# Tuning a minibinder against a siderophore-interacting protein

The target was a siderophore-interacting protein from Hyphomicrobiales, or possibly one domain of it.

Target sequence: MGDRLGLTNPEGRFQLPENTEWIFLFADFTGLPAVGRILEELPTGYRVTAHVEVPHCSDRQVLHSAAELDLNWHESYGHGDRPTRLLDIARAVTLPDGPGYIWIAGEVTAASEARKHFRDDLGFDKERLTSVGYWIEGQARG

Starting design: SFYERALRFLSSLFSKGPKTPEEFERFLEENKEKFMKETGFSEHEWRMFRALALAELKEWRRRRAQ

This is the structural model for those sequences.
């Protein structure tokens, strides 16, 4: 019942546009399995940069891809009053030249704000930008 | 690691549990104390597990709808 009330993005499929030269993946711990599946399915010829947040460094996983993978791990444990660093991570990257694709997955607000950063602050093409919300951090408890 | 334990436990639940997100969320809530005893998860670990489980169910359904 809760998810049908529009608290999460119902669209968020990873789907590469034509003529994509580079791929950026952003995920918190809830998106790591999806990132793993995406990486395993990519063919040779793509350059992929992945930024993945896990609760602790012991949660890092070995990920496999035929693509050229630049994998960057981030830890969320012990960070302030935010449930995830996803937005901060997104704001820290520099995008490559040429046509790309950005996929963002995790907590609903963080993923949405990261999408807005790329679209609004950096002017990135919305047709090459996907975000999906998997969960909602408890608001009243904070 | 917590992550490896969480995914292993989740896999065991997919073979037993309800098929819709709403049913699965309710299933987790109704069995929280039982599952926390089975896994040894703290309250914090349970909240993380729940988020991960719902994300995985959403992705499983999305892949089937393709």
């Amino acid at each position: 019942m809760g998810d049908r009330l529009g608290l999460t993005n119902p669209e968020g499929r990873f789907q590469l546009p034509e003529n994509t030269e580079w791929i950026f993946l952003f995920a918190d711990f809830t998106g790591l399995p999806a990132v793993g599946r995406i990486l395993e399915e990519l063919p040779t010829g793509y350059r992929v940069t992945a930024h993945v947040e896990v609760p602790h460094c012991s949660d890092r996983q070995v990920l496999h891809s035929a693509a050229e993978l630049d994998l960057n791990w981030h830890e969320s444990y012990g960070h302030g009053d935010r449930p995830t660093r996803l937005l901060d991570i997104a704001r820290a990257v520099t995008l490559p030249d040429g046509p790309g694709y950005i996929w963002i997955a995790g907590e609903v607000t963080a993923a949405s704000e990261a999408r807005k950063h790329f679209r609004d602050d950096l002017g990135f093409d919305k047709e090459r930008l996907t975000s999906v919300g998997y969960w909602i951090e408890g608001q009243a408890r904070g | 690691s917590f992550y490896e334990r969480a995914l292993r436990f989740l896999s065991s639940l997919f073979s037993k549990g309800p098929k819709t997100p709403e049913e699965f969320e309710r299933f987790l809530e109704e069995n929280k104390e039982k599952f926390m005893k089975e896994t040894g998860f703290s309250e914090h670990e349970w909240r993380m597990f729940r988020a991960l489980a719902l994300a995985e169910l959403k992705e499983w359904r999305r892949r089937r709808a393709q």

Every structure and change in binding described here was computed, with nothing measured in the laboratory.

The 66-residue binder met the target mainly through its third helix, which lay across the target's helical residues Thr30, Pro33 and Arg37 and its loop residues Tyr134 and Trp135. The binder's N-terminus rested near the target's Asp59. Each trial was compared with the reference, meaning the best design so far, initially this one.

## Trial 1: Leu7 and Lys58

With alanine in place of Leu7 and valine in place of Lys58, predicted affinity sank far below the reference. Leu7, in the first helix, had only grazed the target's Pro33. Lys58 had leaned on the target's Tyr134 and hydrogen-bonded to its Gly133 backbone, which valine's side chain cannot do. The variant had no reliable placement, so explanations in such cases are inferences from the old contacts.

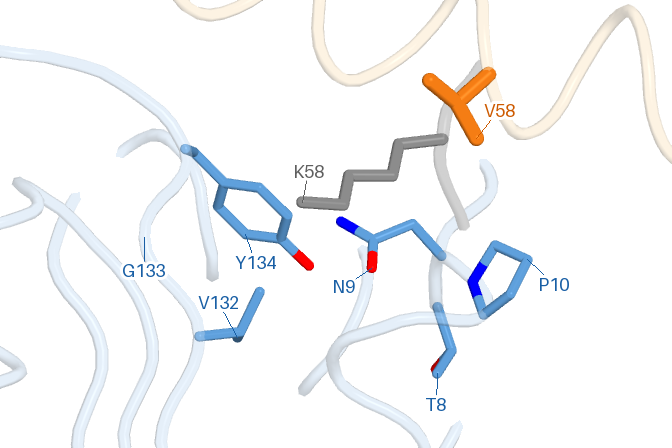
Valine in place of Lys58 near the target's Gly133 and Tyr134, with the old side chain gray, the new one orange and target residues blue. Here and below, any dashes link polar atoms that lie close in one sampled model; the text follows the consensus of the predictions, so the two can differ.

## Trial 2: Ala55 and Arg62

Valine in place of Ala55 and glutamate in place of Arg62 greatly reduced predicted affinity, leaving the pose uncertain. Ala55 had nestled against the target's Thr30 and Tyr134, where a branched side chain may not fit. Arg62 had touched the target's Gly12 and Arg13.

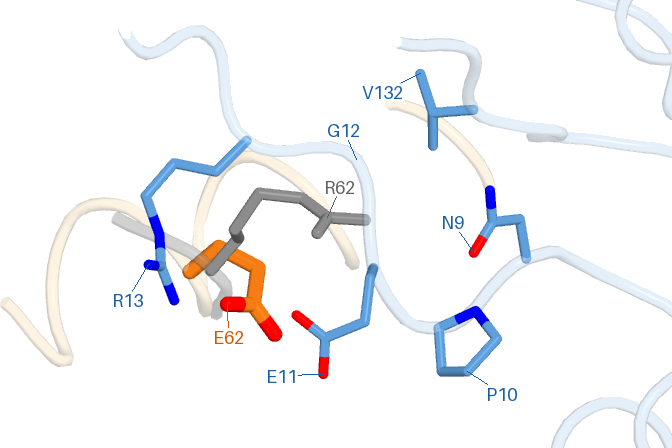
Glutamate in place of Arg62, overlaid on the reference pose near the target's Gly12 and Arg13.

## Trial 3: Glu22 and Glu59

With leucine in place of both Glu22 and Glu59, modelled binding worsened sharply, and no dependable complex emerged. Glu22, in the second helix, had no lasting target contact. Glu59 had rested against the target's Tyr134 and made a hydrogen bond to it that leucine could not supply.

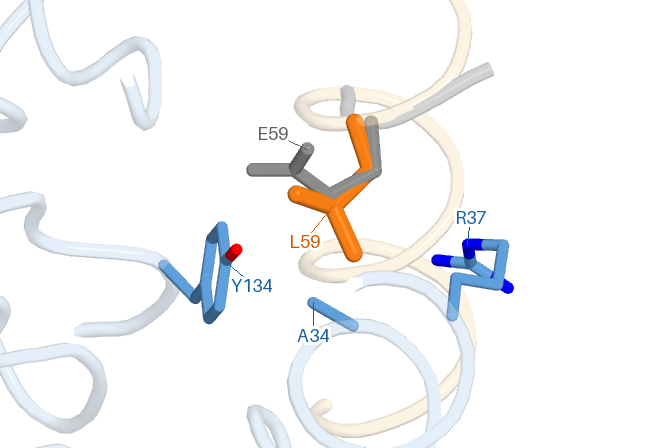
Leucine in place of Glu59, overlaid on the reference pose near the target's Arg37 and Tyr134.

## Trial 4: Glu4 and Glu59

Tyrosine in place of Glu4 and arginine in place of Glu59 led to much weaker predicted binding and an unresolved pose. Glu4 had merely brushed the target's Gln61. Arginine removed the carboxylate that had bonded to the target's Tyr134, and may also have been repelled by its Arg37.

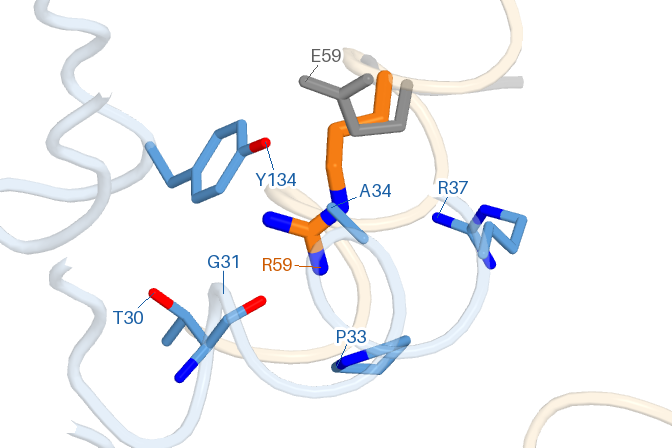
Arginine in place of Glu59, overlaid on the reference pose near the target's Arg37 and Tyr134.

## Trial 5: Phe2 and Glu22

The variant with methionine in place of Phe2 and leucine in place of Glu22 fell far below the reference in predicted affinity, without a settled pose. Phe2 had bonded to the target's Asp59 through its backbone, which methionine retains, and Glu22 lay outside the interface. These contacts do not explain the loss.

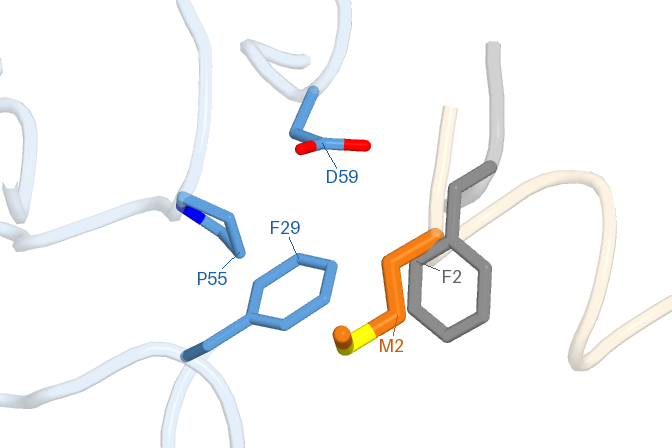
Methionine in place of Phe2 near the target's Phe29, Pro55 and Asp59.

## Trial 6: Lys58 and Glu59

Glutamate in place of Lys58 and aspartate in place of Glu59 reduced predicted affinity, and the placement became unreliable. Both original residues had touched the target's Tyr134. Glutamate cannot donate lysine's hydrogen bond to the target's Gly133, while aspartate keeps Glu59's charge but shortens its reach.

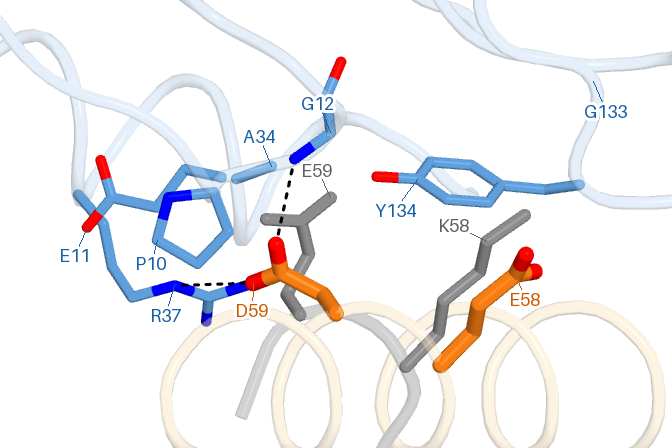
Glutamate in place of Lys58 and aspartate in place of Glu59 near the target's Gly133 and Tyr134.

## Trial 7: Glu22 and Glu56

With asparagine in place of Glu22 and leucine in place of Glu56, computed binding deteriorated badly, with no trustworthy pose. Glu56 had lain against the target's Pro33 and formed a salt bridge with its Arg37. Losing that bridge seems the likelier cause, since Glu22 had no stable contact.

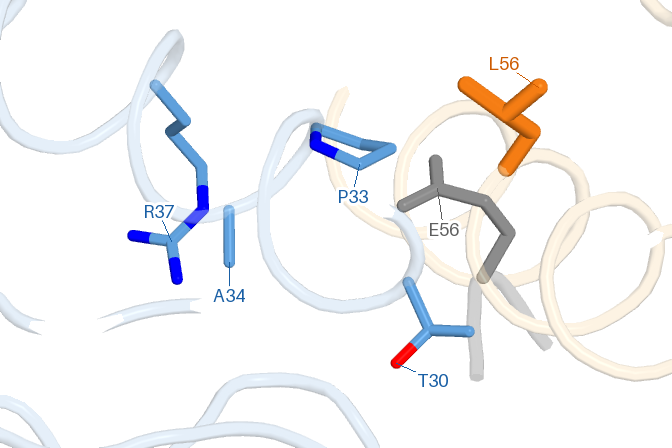
Leucine in place of Glu56 near the target's Pro33 and Arg37.

## Trial 8: Ala51 and Ala55

Asparagine in place of Ala51 and serine in place of Ala55 left predicted binding far weaker and the arrangement doubtful. Ala51 had sat against the target's Trp135, and Ala55 against its Thr30 and Tyr134. Polar groups may be costly to bury there, and both replacements favor a helix less than alanine does.

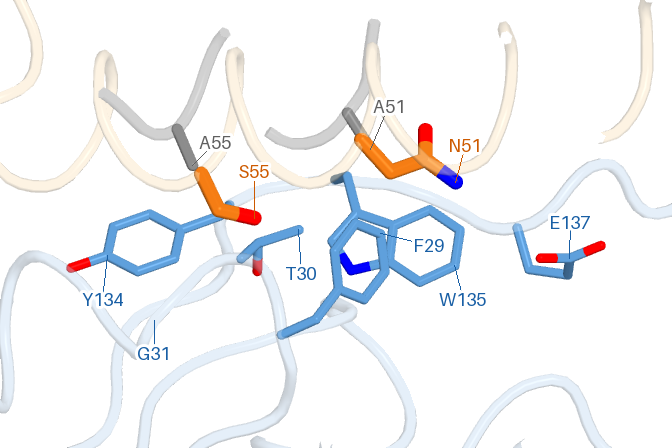
Asparagine in place of Ala51 and serine in place of Ala55, overlaid on the reference pose near the target's Thr30, Tyr134 and Trp135.

## Trial 9: Ser1 and Glu59

With alanine in place of Ser1 and lysine in place of Glu59, expected affinity dropped far below the reference, and no clear pose formed. Ser1 had touched the target's Ser58 and Asp59. Lysine, like arginine earlier, exchanged the acid beside the target's Tyr134 for a positive charge near its Arg37.

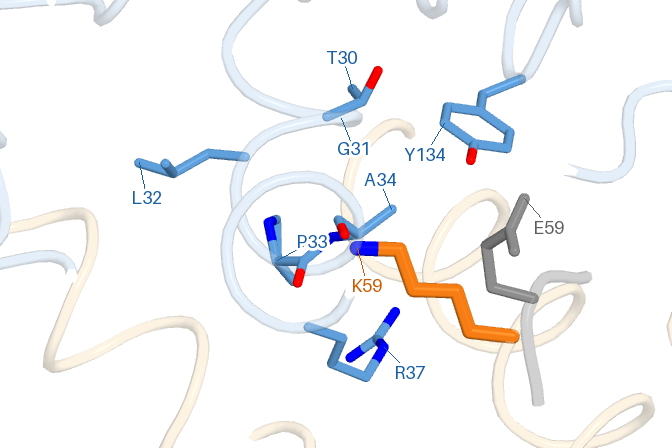
Lysine in place of Glu59, overlaid on the reference pose near the target's Arg37 and Tyr134.

## Trial 10: Phe2 and Leu52

Arginine in place of Phe2 and phenylalanine in place of Leu52 cut predicted affinity steeply, leaving the placement in doubt. Leu52 had covered the target's Thr30 and Pro33, and a rigid, wholly nonpolar ring may have fitted differently. Phe2's backbone bond to the target's Asp59 says little about side-chain preference.

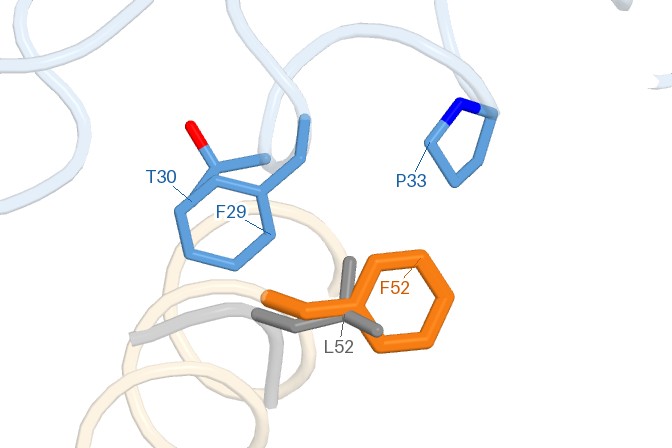
Phenylalanine in place of Leu52, overlaid on the reference pose near the target's Phe29, Thr30 and Pro33.

## Trial 11: Met48 and Arg62

With arginine in place of Met48 and asparagine in place of Arg62, modelled binding worsened greatly and the pose was unclear. Met48 had lain against the target's Phe29 and Pro55, a nonpolar patch probably unsuited to a charge. Asparagine also offered less surface than Arg62 had presented to the target's Gly12 and Arg13.

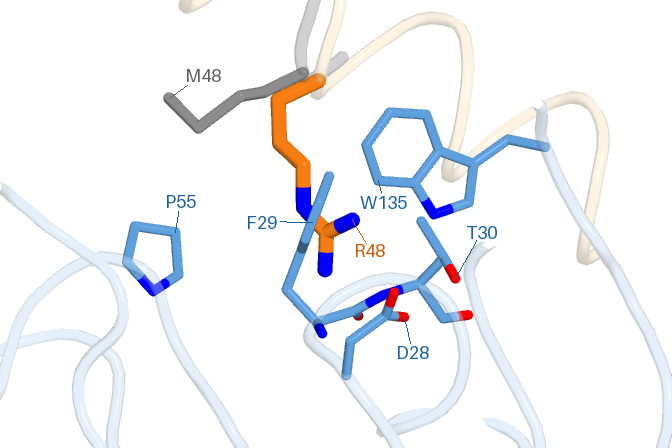
Arginine in place of Met48, overlaid on the reference pose near the target's Phe29 and Pro55.

## Trial 12: Leu52 and Glu59

Serine in place of Leu52 and methionine in place of Glu59 brought a large predicted weakening, with no convincing complex. Serine is probably too small to cover the target's Thr30 and Pro33, and methionine lacks the carboxylate that had bonded to its Tyr134.

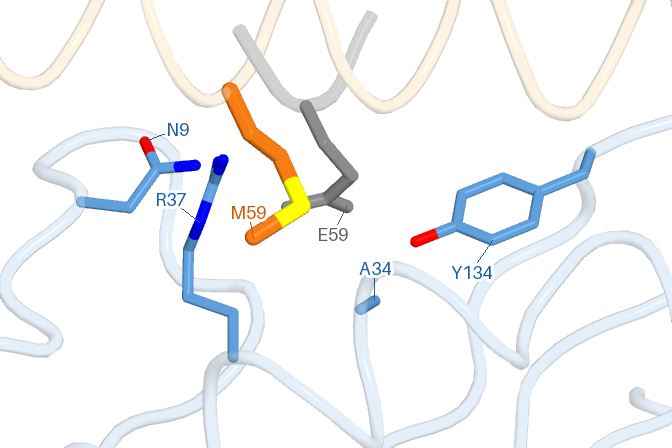
Methionine in place of Glu59 near the target's Arg37 and Tyr134.

## Trial 13: Leu52 and Arg62

The variant with phenylalanine in place of Leu52 and glutamate in place of Arg62 lay far below the reference in predicted affinity and could not be placed reliably. It altered contacts with the target's Thr30 and Pro33, and with its Gly12 and Arg13. Both substitutions had appeared in earlier losses, but neither alone.

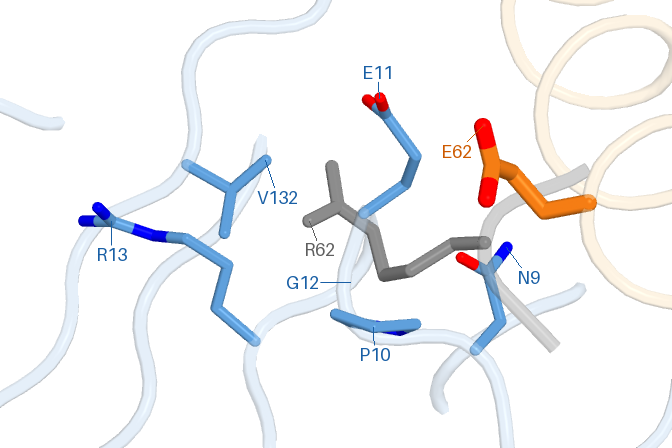
Glutamate in place of Arg62 near the target's Glu11, Gly12 and Arg13.

## Trial 14: Glu56 and Glu59

Aspartate in place of both Glu56 and Glu59 greatly lowered predicted affinity, leaving the pose undetermined. Charge was preserved, so the shorter side chains may have failed to reach the target's Arg37 and Tyr134, respectively. Aspartate is also a poorer helix former.

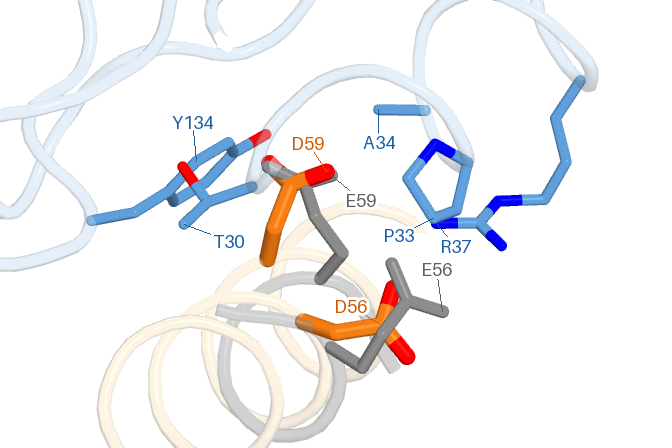
Aspartate in place of Glu56 and Glu59, overlaid on the reference pose near the target's Pro33, Arg37 and Tyr134.

## Trial 15: Leu52 and Arg62

With tyrosine in place of both Leu52 and Arg62, predicted binding improved, and this variant became the reference. Where Leu52 had touched the target's Thr30 and Pro33, Tyr52 lay against its Phe29 and Pro33 and hydrogen-bonded to its Gln61. That bond needs the hydroxyl phenylalanine lacks, which may help explain the earlier results. Position 62 left the target's Gly12 and Arg13, with tyrosine resting on its Arg37 and hydrogen-bonding to its Glu41. Either tyrosine, or both, could account for the gain.

The pose also shifted. The binder's Tyr3 moved from the target's Leu32 and Pro33 to its Phe29, losing a backbone bond to its Asp59. The binder's His44 came against the target's Trp135 and Glu137.

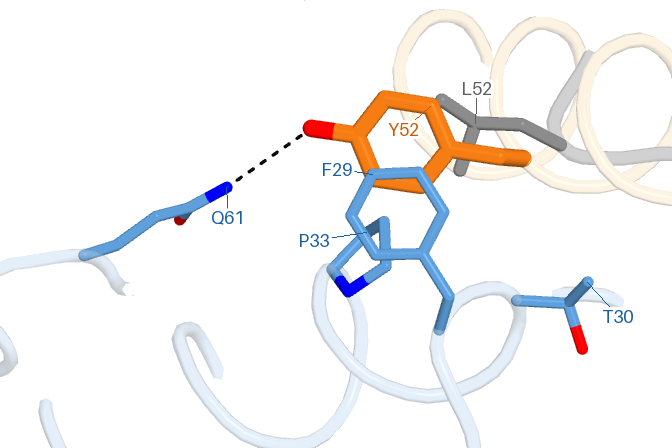
Tyrosine in place of Leu52 near the target's Phe29, Pro33 and Gln61.

## Trial 16: Phe2 and His44

Asparagine in place of Phe2 and arginine in place of His44 strengthened predicted binding, and both were kept alongside the tyrosines. Phe2 had by then been touching the target's His79, whereas Asn2 found no regular partner.

His44, in the third helix, had hydrogen-bonded to the target's Gly80 backbone and Glu137. Arg44 bonded to the target's Arg82 backbone instead, kept contact with its Trp135, reached its Pro83 and formed a salt bridge with its Glu137. A long, positive side chain plausibly suits this acidic spot, though the substitutions were not separated. Elsewhere, the binder's Arg63 gained contact with the target's Arg37, and the binder's Tyr3 left the target's Asp59.

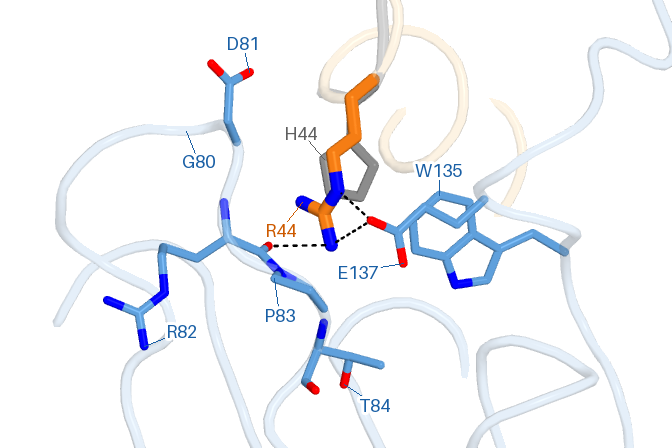
Arginine in place of His44 near the target's Arg82, Pro83, Trp135 and Glu137.

## The resulting design

The best design carried Asn2, Arg44, Tyr52 and Tyr62. Its predicted binding was far better than the starting design's, with a confidently modelled interface.

Final sequence: SNYERALRFLSSLFSKGPKTPEEFERFLEENKEKFMKETGFSEREWRMFRAYALAELKEWRYRRAQ

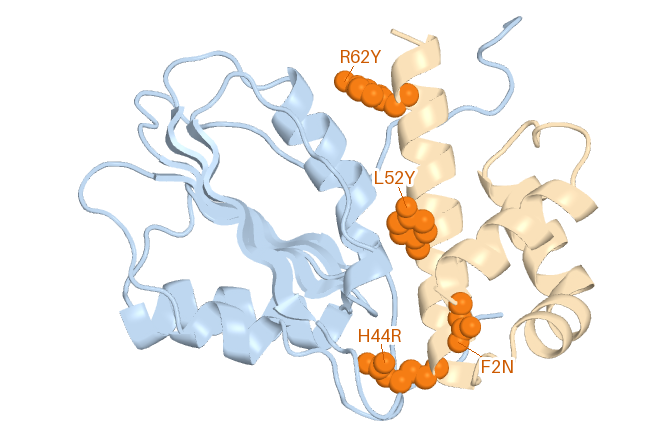
The final complex, with the target pale blue, the binder pale orange and side chains that differ from the start as orange spheres.

## What this target wants

The predictions favor a helix with a close-fitting, largely nonpolar center: the binder's Met48 and Ala51 against the target's Trp135, and the binder's Ala55 against its Pro33 and Tyr134. They favor tyrosine at position 52, combining ring contact with a hydrogen bond to the target's Gln61, and at position 62, finally beside the target's Pro10 and Arg37.

Around that center, they favor complementary charges. The binder's Arg44 paired with the target's Glu137, and its Arg63 with the target's Glu40. Binder positions 56 and 59 appeared to need full-length glutamates. Both finally touched the target's Pro33, with Glu59 now holding the salt bridge to the target's Arg37.

The predictions argue against shortening, neutralizing or reversing those acids, placing a charge at position 48, putting serine or phenylalanine at 52, or making the alanines bulkier or polar. Because substitutions always came in pairs, each preference remains an inference.